User: The target is aspartate carbamoyltransferase from Pseudomonadota, possibly a single domain of it: MLKTTTSSLVLLTCVSGVNAQAMDHSRMDHGARMATMALGQRQAEVAQRGKDVMPFSLAATTHIFTKTAQGGVQQVVVKDVRDAEQVRLTRLHLQEIRDQFLKGDFSGPTRIHGQDMPGLAELKAARPGQIVITYKDIDKGAELSYATGNGSLASALHQWFDAQLTDHGKDAMAGHAGHGDTKKP

The starting minibinder is: SFYALLQEIAKTAERGDLRETLAQLAELFRRMAEEPEGEETPEERAFIAALAARILADVLRRQ

Predicted structure:
Amino acid sequence: MLKTTTSSLVLLTCVSGVNAQAMDHSRMDHGARMATMALGQRQAEVAQRGKDVMPFSLAATTHIFTKTAQGGVQQVVVKDVRDAEQVRLTRLHLQEIRDQFLKGDFSGPTRIHGQDMPGLAELKAARPGQIVITYKDIDKGAELSYATGNGSLASALHQWFDAQLTDHGKDAMAGHAGHGDTKKP
Amino acid sequence: SFYALLQEIAKTAERGDLRETLAQLAELFRRMAEEPEGEETPEERAFIAALAARILADVLRRQ
Repeated sequence: MLKTTTSSLVLLTCVSGVNAQAMDHSRMDHGARMATMALGQRQAEVAQRGKDVMPFSLAATTHIFTKTAQGGVQQVVVKDVRDAEQVRLTRLHLQEIRDQFLKGDFSGPTRIHGQDMPGLAELKAARPGQIVITYKDIDKGAELSYATGNGSLASALHQWFDAQLTDHGKDAMAGHAGHGDTKKP
Repeated sequence: SFYALLQEIAKTAERGDLRETLAQLAELFRRMAEEPEGEETPEERAFIAALAARILADVLRRQ
């Protein structure tokens, strides 16, 4: 009785468990594929709107967003070192948006990503100069560094960076915050 | 505000006007020492001083 009944019940249980697990797995795979497609469509839309705001080619550049303890660093690097025009346009644009942001003008990001972008409302409400934004040329591109002594604004910058990473997909990547800062006790 | 002065110093340093950058840094540090209270919180003032010191170090490294 035990060996025959146990073997039959285990087989039936295994078959039932496999069938139920297979159905659940199939539904989860479909939902994940739908979410991936929707994200991809969002990212394509963001890239298309970006053509109206950014003078350089998104396909020719990589956007690097690195969170730091007091804000973040945004870098745009041109993929082809020989493309001096893309480097020039990138540097011009980052200087321009730095000046816009210092005036509280976030119309560029708003046009690309929408008004409900995480962190954006707090950034727009910052007092003049409360977020220090510095520019420098880097190899094959440009860099903006955002820094503040205000914890809420630092958190808003982090949320804003995360939203940009999500929206730009393959055109963006996360960097690593200050090589020694996060490792020091 | 010290924030606004710090942002202007950063812009001056970006333009490569090292002489003016040093003058502005000296004025910022002098005012912070003479005006221990203001609109900025103690944490914000510590941040401003640290960033100003980094700008100074960068300027001196270019010399």

Where do they meet?

Reply: The site centres on a target strand, Val132 to Tyr135. Beside it lie a helix bearing Arg98, Asp99 and Leu102, a loop from Arg127 to Ile131, and a patch formed by Gln70 and Ala147 to Asn150. The binder faces it mainly with helices 1 and 3. All structures and binding effects here come from computation rather than measurement. Each candidate is built on and compared with the template, the best design so far.

User: Do p.Glu14Ile and p.Glu39Tyr together strengthen the binder's hold on the target?

Reply: No, predicted binding gets weaker. In the template, binder Glu14 on helix 1 forms a salt bridge with target Arg98, rests against target Tyr135 and hydrogen-bonds to its backbone. Binder Glu39, in a loop, only grazes target Arg127. The candidate cannot be placed reliably, so its contacts are unknown. Losing Glu14 seems the likelier cause, but the pair doesn't separate them. Neither substitution is kept.

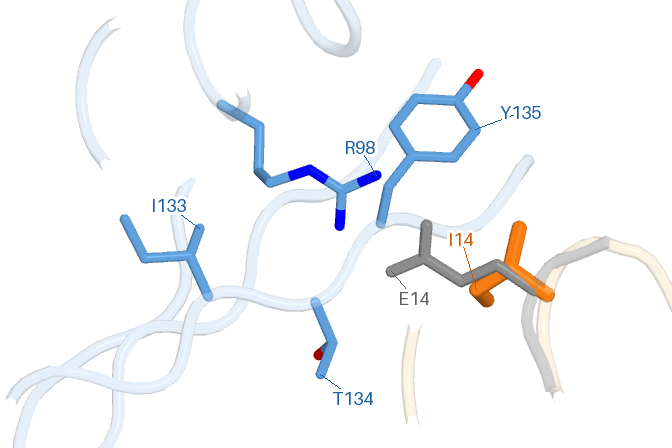
The p.Glu14Ile variant is laid onto the template's pose near target Arg98 and Tyr135, with the old side chain gray, the new one orange and target residues blue. These views use one predicted model apiece and draw its polar contacts as dashes; the text follows the consensus of the predictions, so the two can differ.

User: Characterise the binding outcome of p.Phe47Ser.

Reply: Impaired binding is predicted, so the template stays. Binder Phe47 on helix 3 lies against target Gln70, Ala147, Thr148 and Gly149. With serine, no dependable binding arrangement emerges. A small polar side chain probably cannot cover the surface that the aromatic ring does.

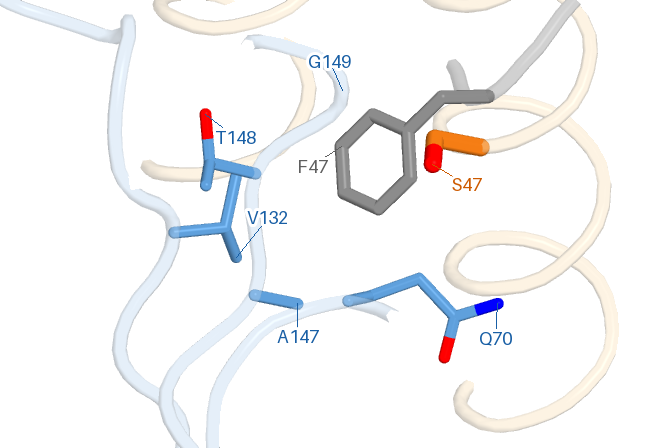
The p.Phe47Ser substitution is shown with target Gln70, Val132 and Ala147 to Gly149.

User: Is binding preserved in the p.Ala10Val variant?

Reply: Preserved and improved, by prediction. Binder Ala10 on helix 1 hardly reaches target Thr134, whereas valine sits snugly against it. Its extra methyl groups plausibly fill a gap over the strand. This candidate becomes the template.

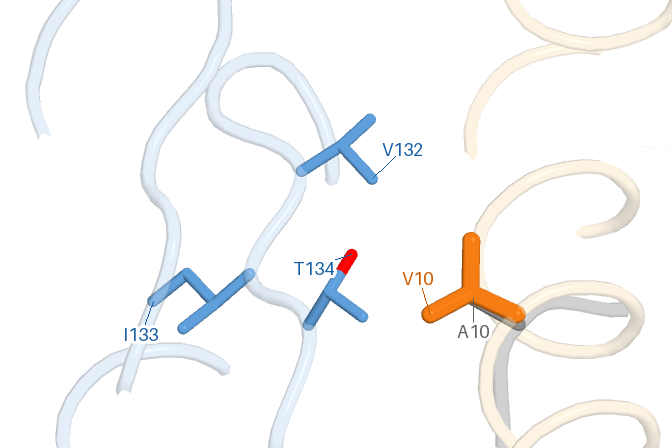
The p.Ala10Val substitution appears beside target Val132, Ile133 and Thr134.

User: Is the p.Glu14Met variant a weaker or stronger partner?

Reply: Much weaker, it appears from the prediction. Methionine is long but uncharged, so it cannot reproduce binder Glu14's salt bridge to target Arg98, which may account for the drop. The candidate's placement is too uncertain to describe new contacts. Glu14 stays.

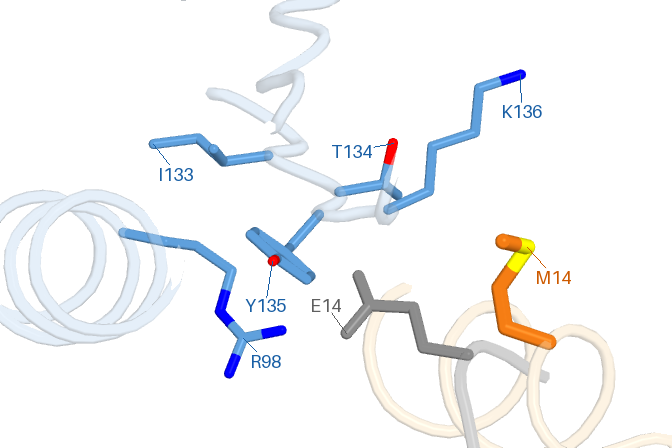
The p.Glu14Met substitution is drawn with target Arg98 and Ile133 to Lys136.

User: Is binding worse or better with p.Tyr3Thr plus p.Phe47Gln?

Reply: Far worse, as modelled, and neither is kept. In the template, binder Tyr3 on helix 1 touches target Gly129 and Gln130, while binder Phe47 covers the patch around target Ala147. The candidate has no trustworthy pose. Losing the Phe47 ring would fit the serine result, but each substitution's share is unknown.

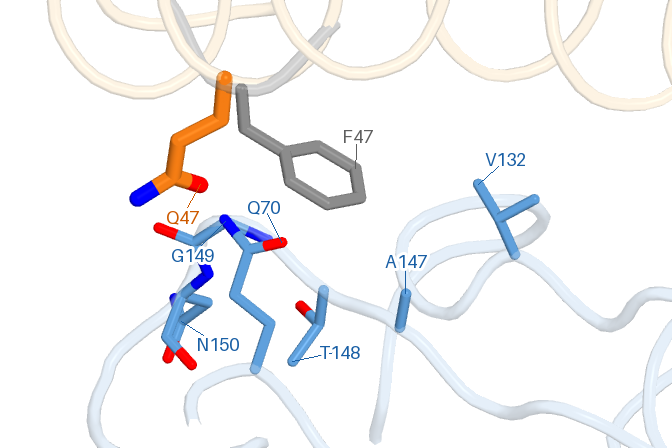
The p.Phe47Gln variant is laid onto the template's pose near target Gln70, Val132 and Ala147 to Asn150.

User: Can you tell me whether p.Lys11Leu damages the interface?

Reply: It is expected to benefit binding instead. Binder Lys11 on helix 1 makes a salt bridge with target Asp99, but also presses against target Arg98, another positive charge. Leucine gives up the bridge and nestles against target Arg98 and Leu102. Binder Glu14 also loses its hydrogen bond to the target Tyr135 backbone. Relieved repulsion and added nonpolar contact presumably outweigh those losses. Leu11 joins the template.

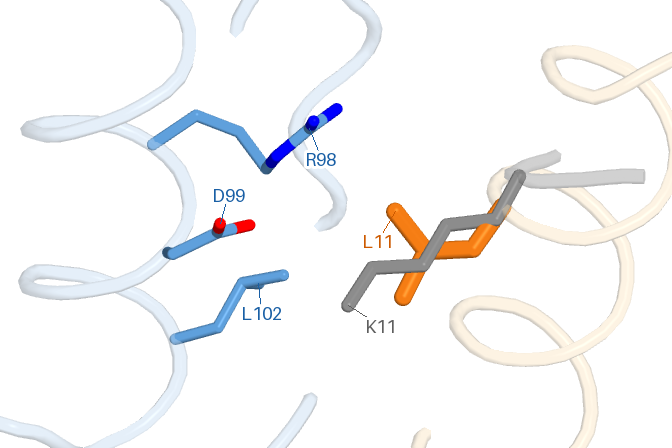
The p.Lys11Leu substitution is shown with target Arg98, Asp99 and Leu102.

User: Does p.Leu11Ser strengthen the binder's hold?

Reply: No, computed binding weakens. Serine only brushes target Arg98 and loses leucine's contact with target Leu102, although binder Glu14 regains its hydrogen bond to the target Tyr135 backbone. Since serine is also uncharged, this suggests that leucine's nonpolar bulk matters in itself. Leu11 stays.

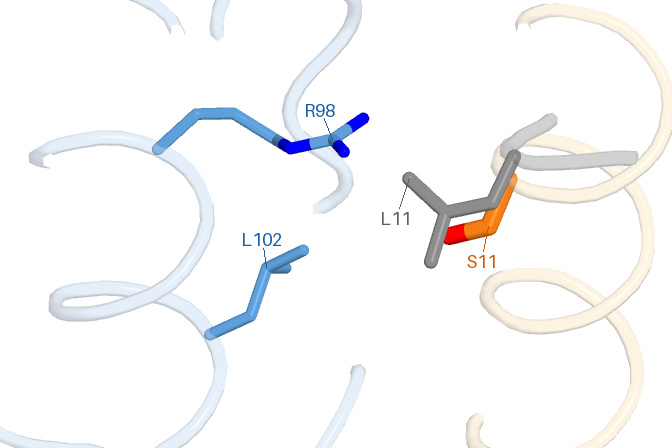
The p.Leu11Ser substitution appears beside target Arg98 and Leu102.

User: Characterise the binding outcome of p.Tyr3Leu.

Reply: Greatly improved binding is predicted. In this template, binder Tyr3 contacts target Gly129, Gln130 and Val132 and hydrogen-bonds to the target Gly149 backbone. Leucine keeps only the Gly129 and Gln130 contacts, while binder Glu39 gains a backbone hydrogen bond with target Arg127. Removing the large ring may let the binder settle better against the loop, though the contacts hardly explain so large a gain. Leu3 is carried forward.

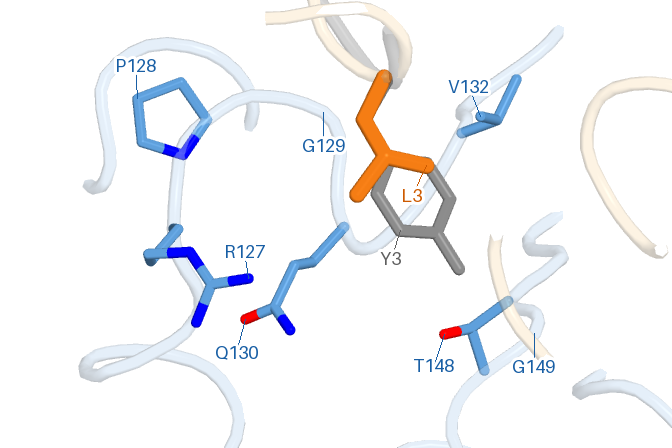
The p.Tyr3Leu substitution is drawn with target Arg127 to Gln130, Val132 and Gly149.

User: Is binding preserved in the p.Glu14Gln variant?

Reply: No, it's predicted to be sharply reduced. Glutamine lies against target Thr134 and Tyr135 and hydrogen-bonds to the latter's backbone, but the salt bridge to target Arg98 is gone. Because glutamine has nearly glutamate's shape, the negative charge is probably what counts. The template keeps Glu14.

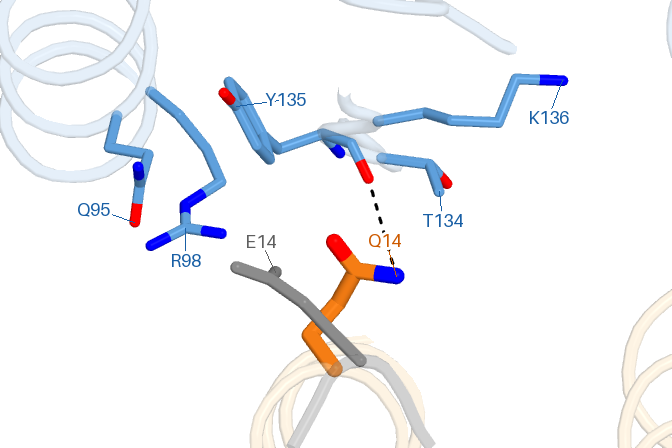
The p.Glu14Gln substitution is shown with target Arg98, Thr134 and Tyr135.

User: Is the candidate with p.Leu3Gly and p.Ala23Arg a weaker or stronger partner?

Reply: Stronger, according to the prediction. Binder Leu3 rests on target Gly129 and Gln130, whereas glycine just skims Gly129. Binder position 23, on helix 2, makes no lasting target contact as alanine or arginine. Elsewhere, binder Glu44 on helix 3 now touches and hydrogen-bonds to target Asn150. A small shift in seating could be responsible, but neither substitution can be credited alone. Both enter the template.

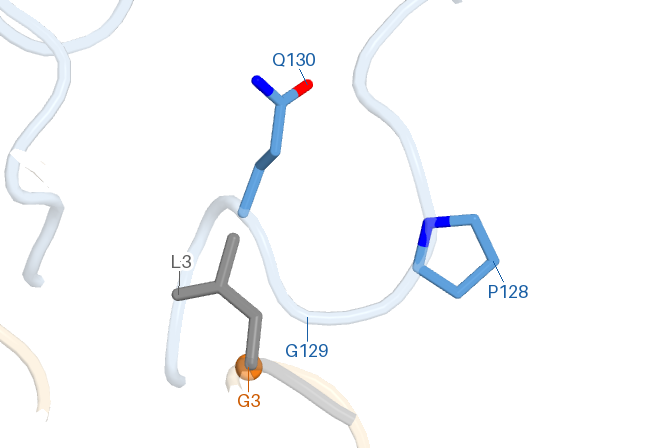
The p.Leu3Gly substitution appears beside target Pro128, Gly129 and Gln130.

User: Is binding worse or better with p.Ala4Trp?

Reply: Neither; predicted binding is about unchanged. Binder Ala4 on helix 1 lightly touches target Pro128 and Gly129, while tryptophan leans on target Leu102 and Pro128. The added contact brings no evident benefit, for reasons the structure leaves unclear. Ala4 stays.

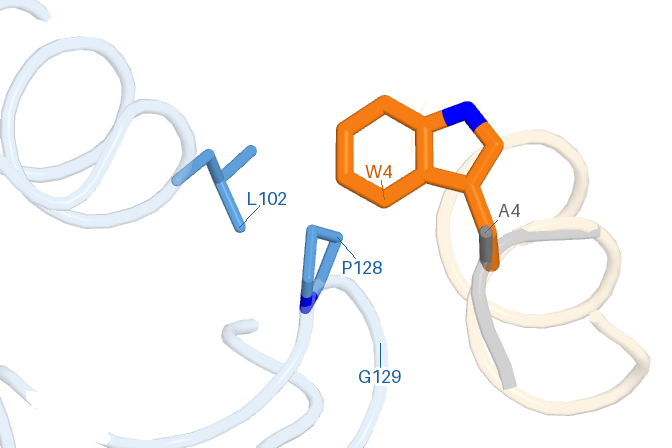
The p.Ala4Trp substitution is drawn with target Leu102, Pro128 and Gly129.

User: Would you be able to tell me whether p.Gln7Phe damages the interface?

Reply: Yes, binding is expected to suffer badly. Binder Gln7 on helix 1 fits against target Leu102 and Val132 and hydrogen-bonds to the target Ile133 backbone. The candidate yields no reliable pose. Phenylalanine's ring cannot make that bond and may be too bulky here, so the template retains Gln7.

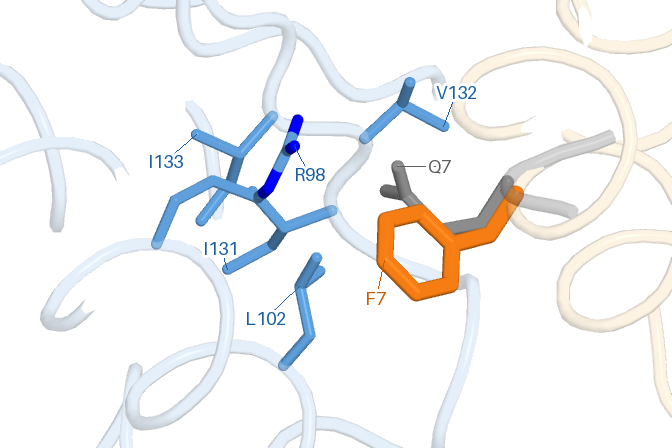
The p.Gln7Phe substitution is shown with target Leu102, Val132 and Ile133.

User: Does p.Glu14Met strengthen the hold of the current template?

Reply: No, modelled binding again gets much weaker. This time the candidate can be placed: methionine keeps glutamate's contact with target Tyr135 but lacks its salt bridge to target Arg98. That supports the inference that packing cannot replace the charge. Glu14 remains.

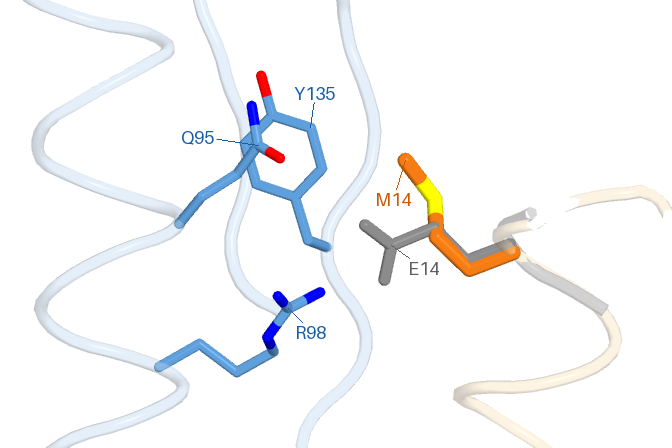
The p.Glu14Met substitution appears beside target Gln95, Arg98 and Tyr135.

User: Characterise the binding outcome of p.Gly3Asn.

Reply: Severely impaired binding is predicted. Where binder Gly3 scarcely meets target Gly129, asparagine lies against both Gly129 and Gln130. Leucine touches the same residues and fares well, so contacts alone don't explain this. Perhaps a polar amide is costly to shield from water without a hydrogen-bond partner. Gly3 stays.

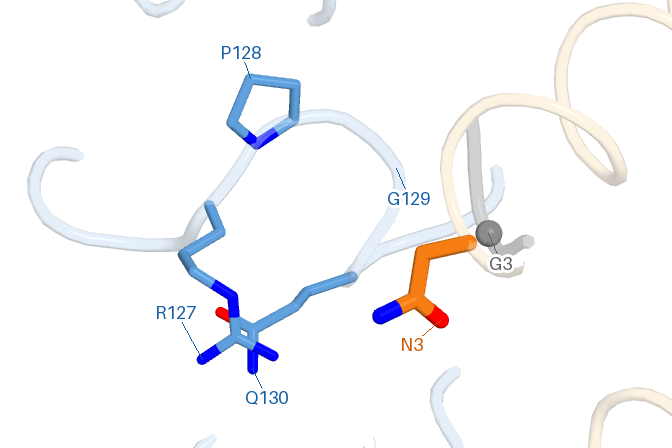
The p.Gly3Asn substitution is drawn with target Arg127 to Gln130.

User: Is binding preserved in the p.Ala33Pro variant?

Reply: No, it's greatly reduced in the prediction. Binder position 33 on helix 2 has no persistent target contact with either residue, so the effect is presumably indirect. Proline lacks the backbone amide hydrogen that helices rely on, and may distort the binder's fold. Ala33 is retained.

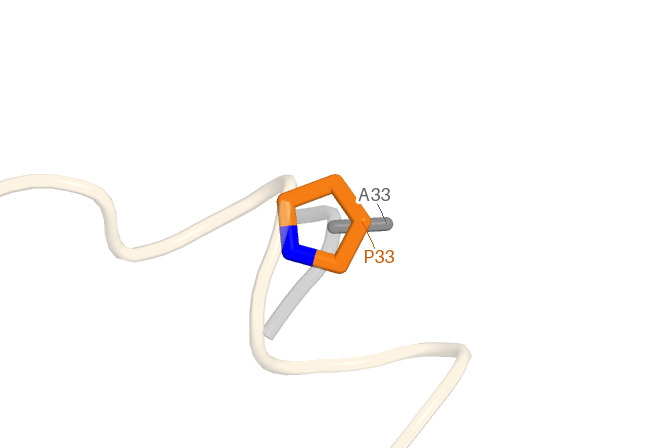
The p.Ala33Pro substitution is shown with no target residue close enough to draw.

User: Is the p.Val10Asp variant a weaker or stronger partner?

Reply: Weaker, the prediction suggests. Aspartate keeps valine's contact with target Thr134 and adds a hydrogen bond to it. That bond probably fails to repay the cost of partly burying a charge where a nonpolar side chain fits. Val10 stays.

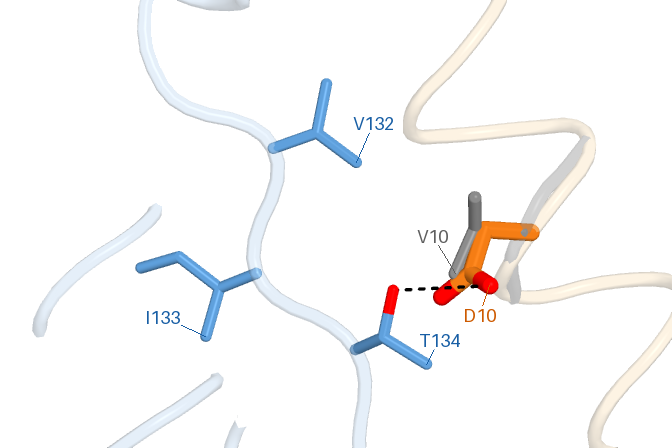
The p.Val10Asp substitution appears beside target Val132, Ile133 and Thr134.

User: Which design ranks best overall?

Reply: The template carrying p.Tyr3Gly, p.Ala10Val, p.Lys11Leu and p.Ala23Arg relative to the start: SFGALLQEIVLTAERGDLRETLRQLAELFRRMAEEPEGEETPEERAFIAALAARILADVLRRQ

It is predicted to bind far better than the starting design, and its interface is modelled with confidence.

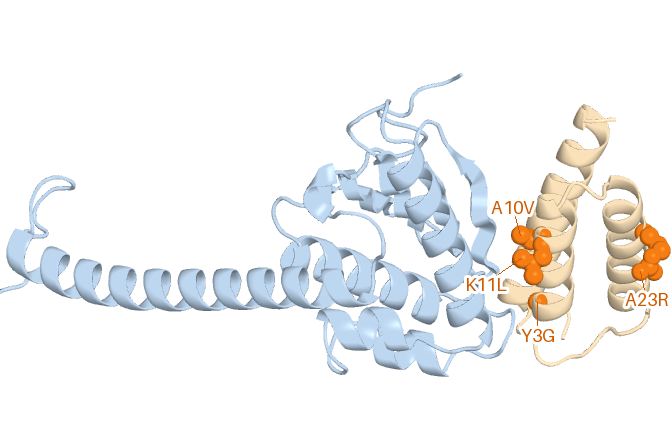
The whole final complex is shown with the target pale blue, the binder pale orange and side chains that differ from the start as orange spheres.

User: What does this target want from a binder?

Reply: On binder helix 1, the predictions favor a negative charge at position 14 to pair with target Arg98, and glutamine at 7 to reach the target Ile133 backbone. Between them they favor nonpolar side chains: Val10 against target Thr134, and Leu11 against target Arg98 and Leu102. At binder position 3, leucine does well, as does glycine when accompanied by Arg23.

On helix 3, they favor keeping the Phe47 ring over target Gln70 and Ala147 to Gly149. In the final model, binder Leu6 and Leu51 also cover target Val132, while binder Glu39 and Glu44 form salt bridges with target Arg127, though no candidate isolates their roles.

The predictions argue against neutralising binder Glu14, replacing Phe47 with a smaller polar residue, or placing phenylalanine at 7, aspartate at 10, lysine or serine at 11, tyrosine or asparagine at 3, or proline at 33. They favor matching each side chain's charge and size to its surroundings over simply adding contacts.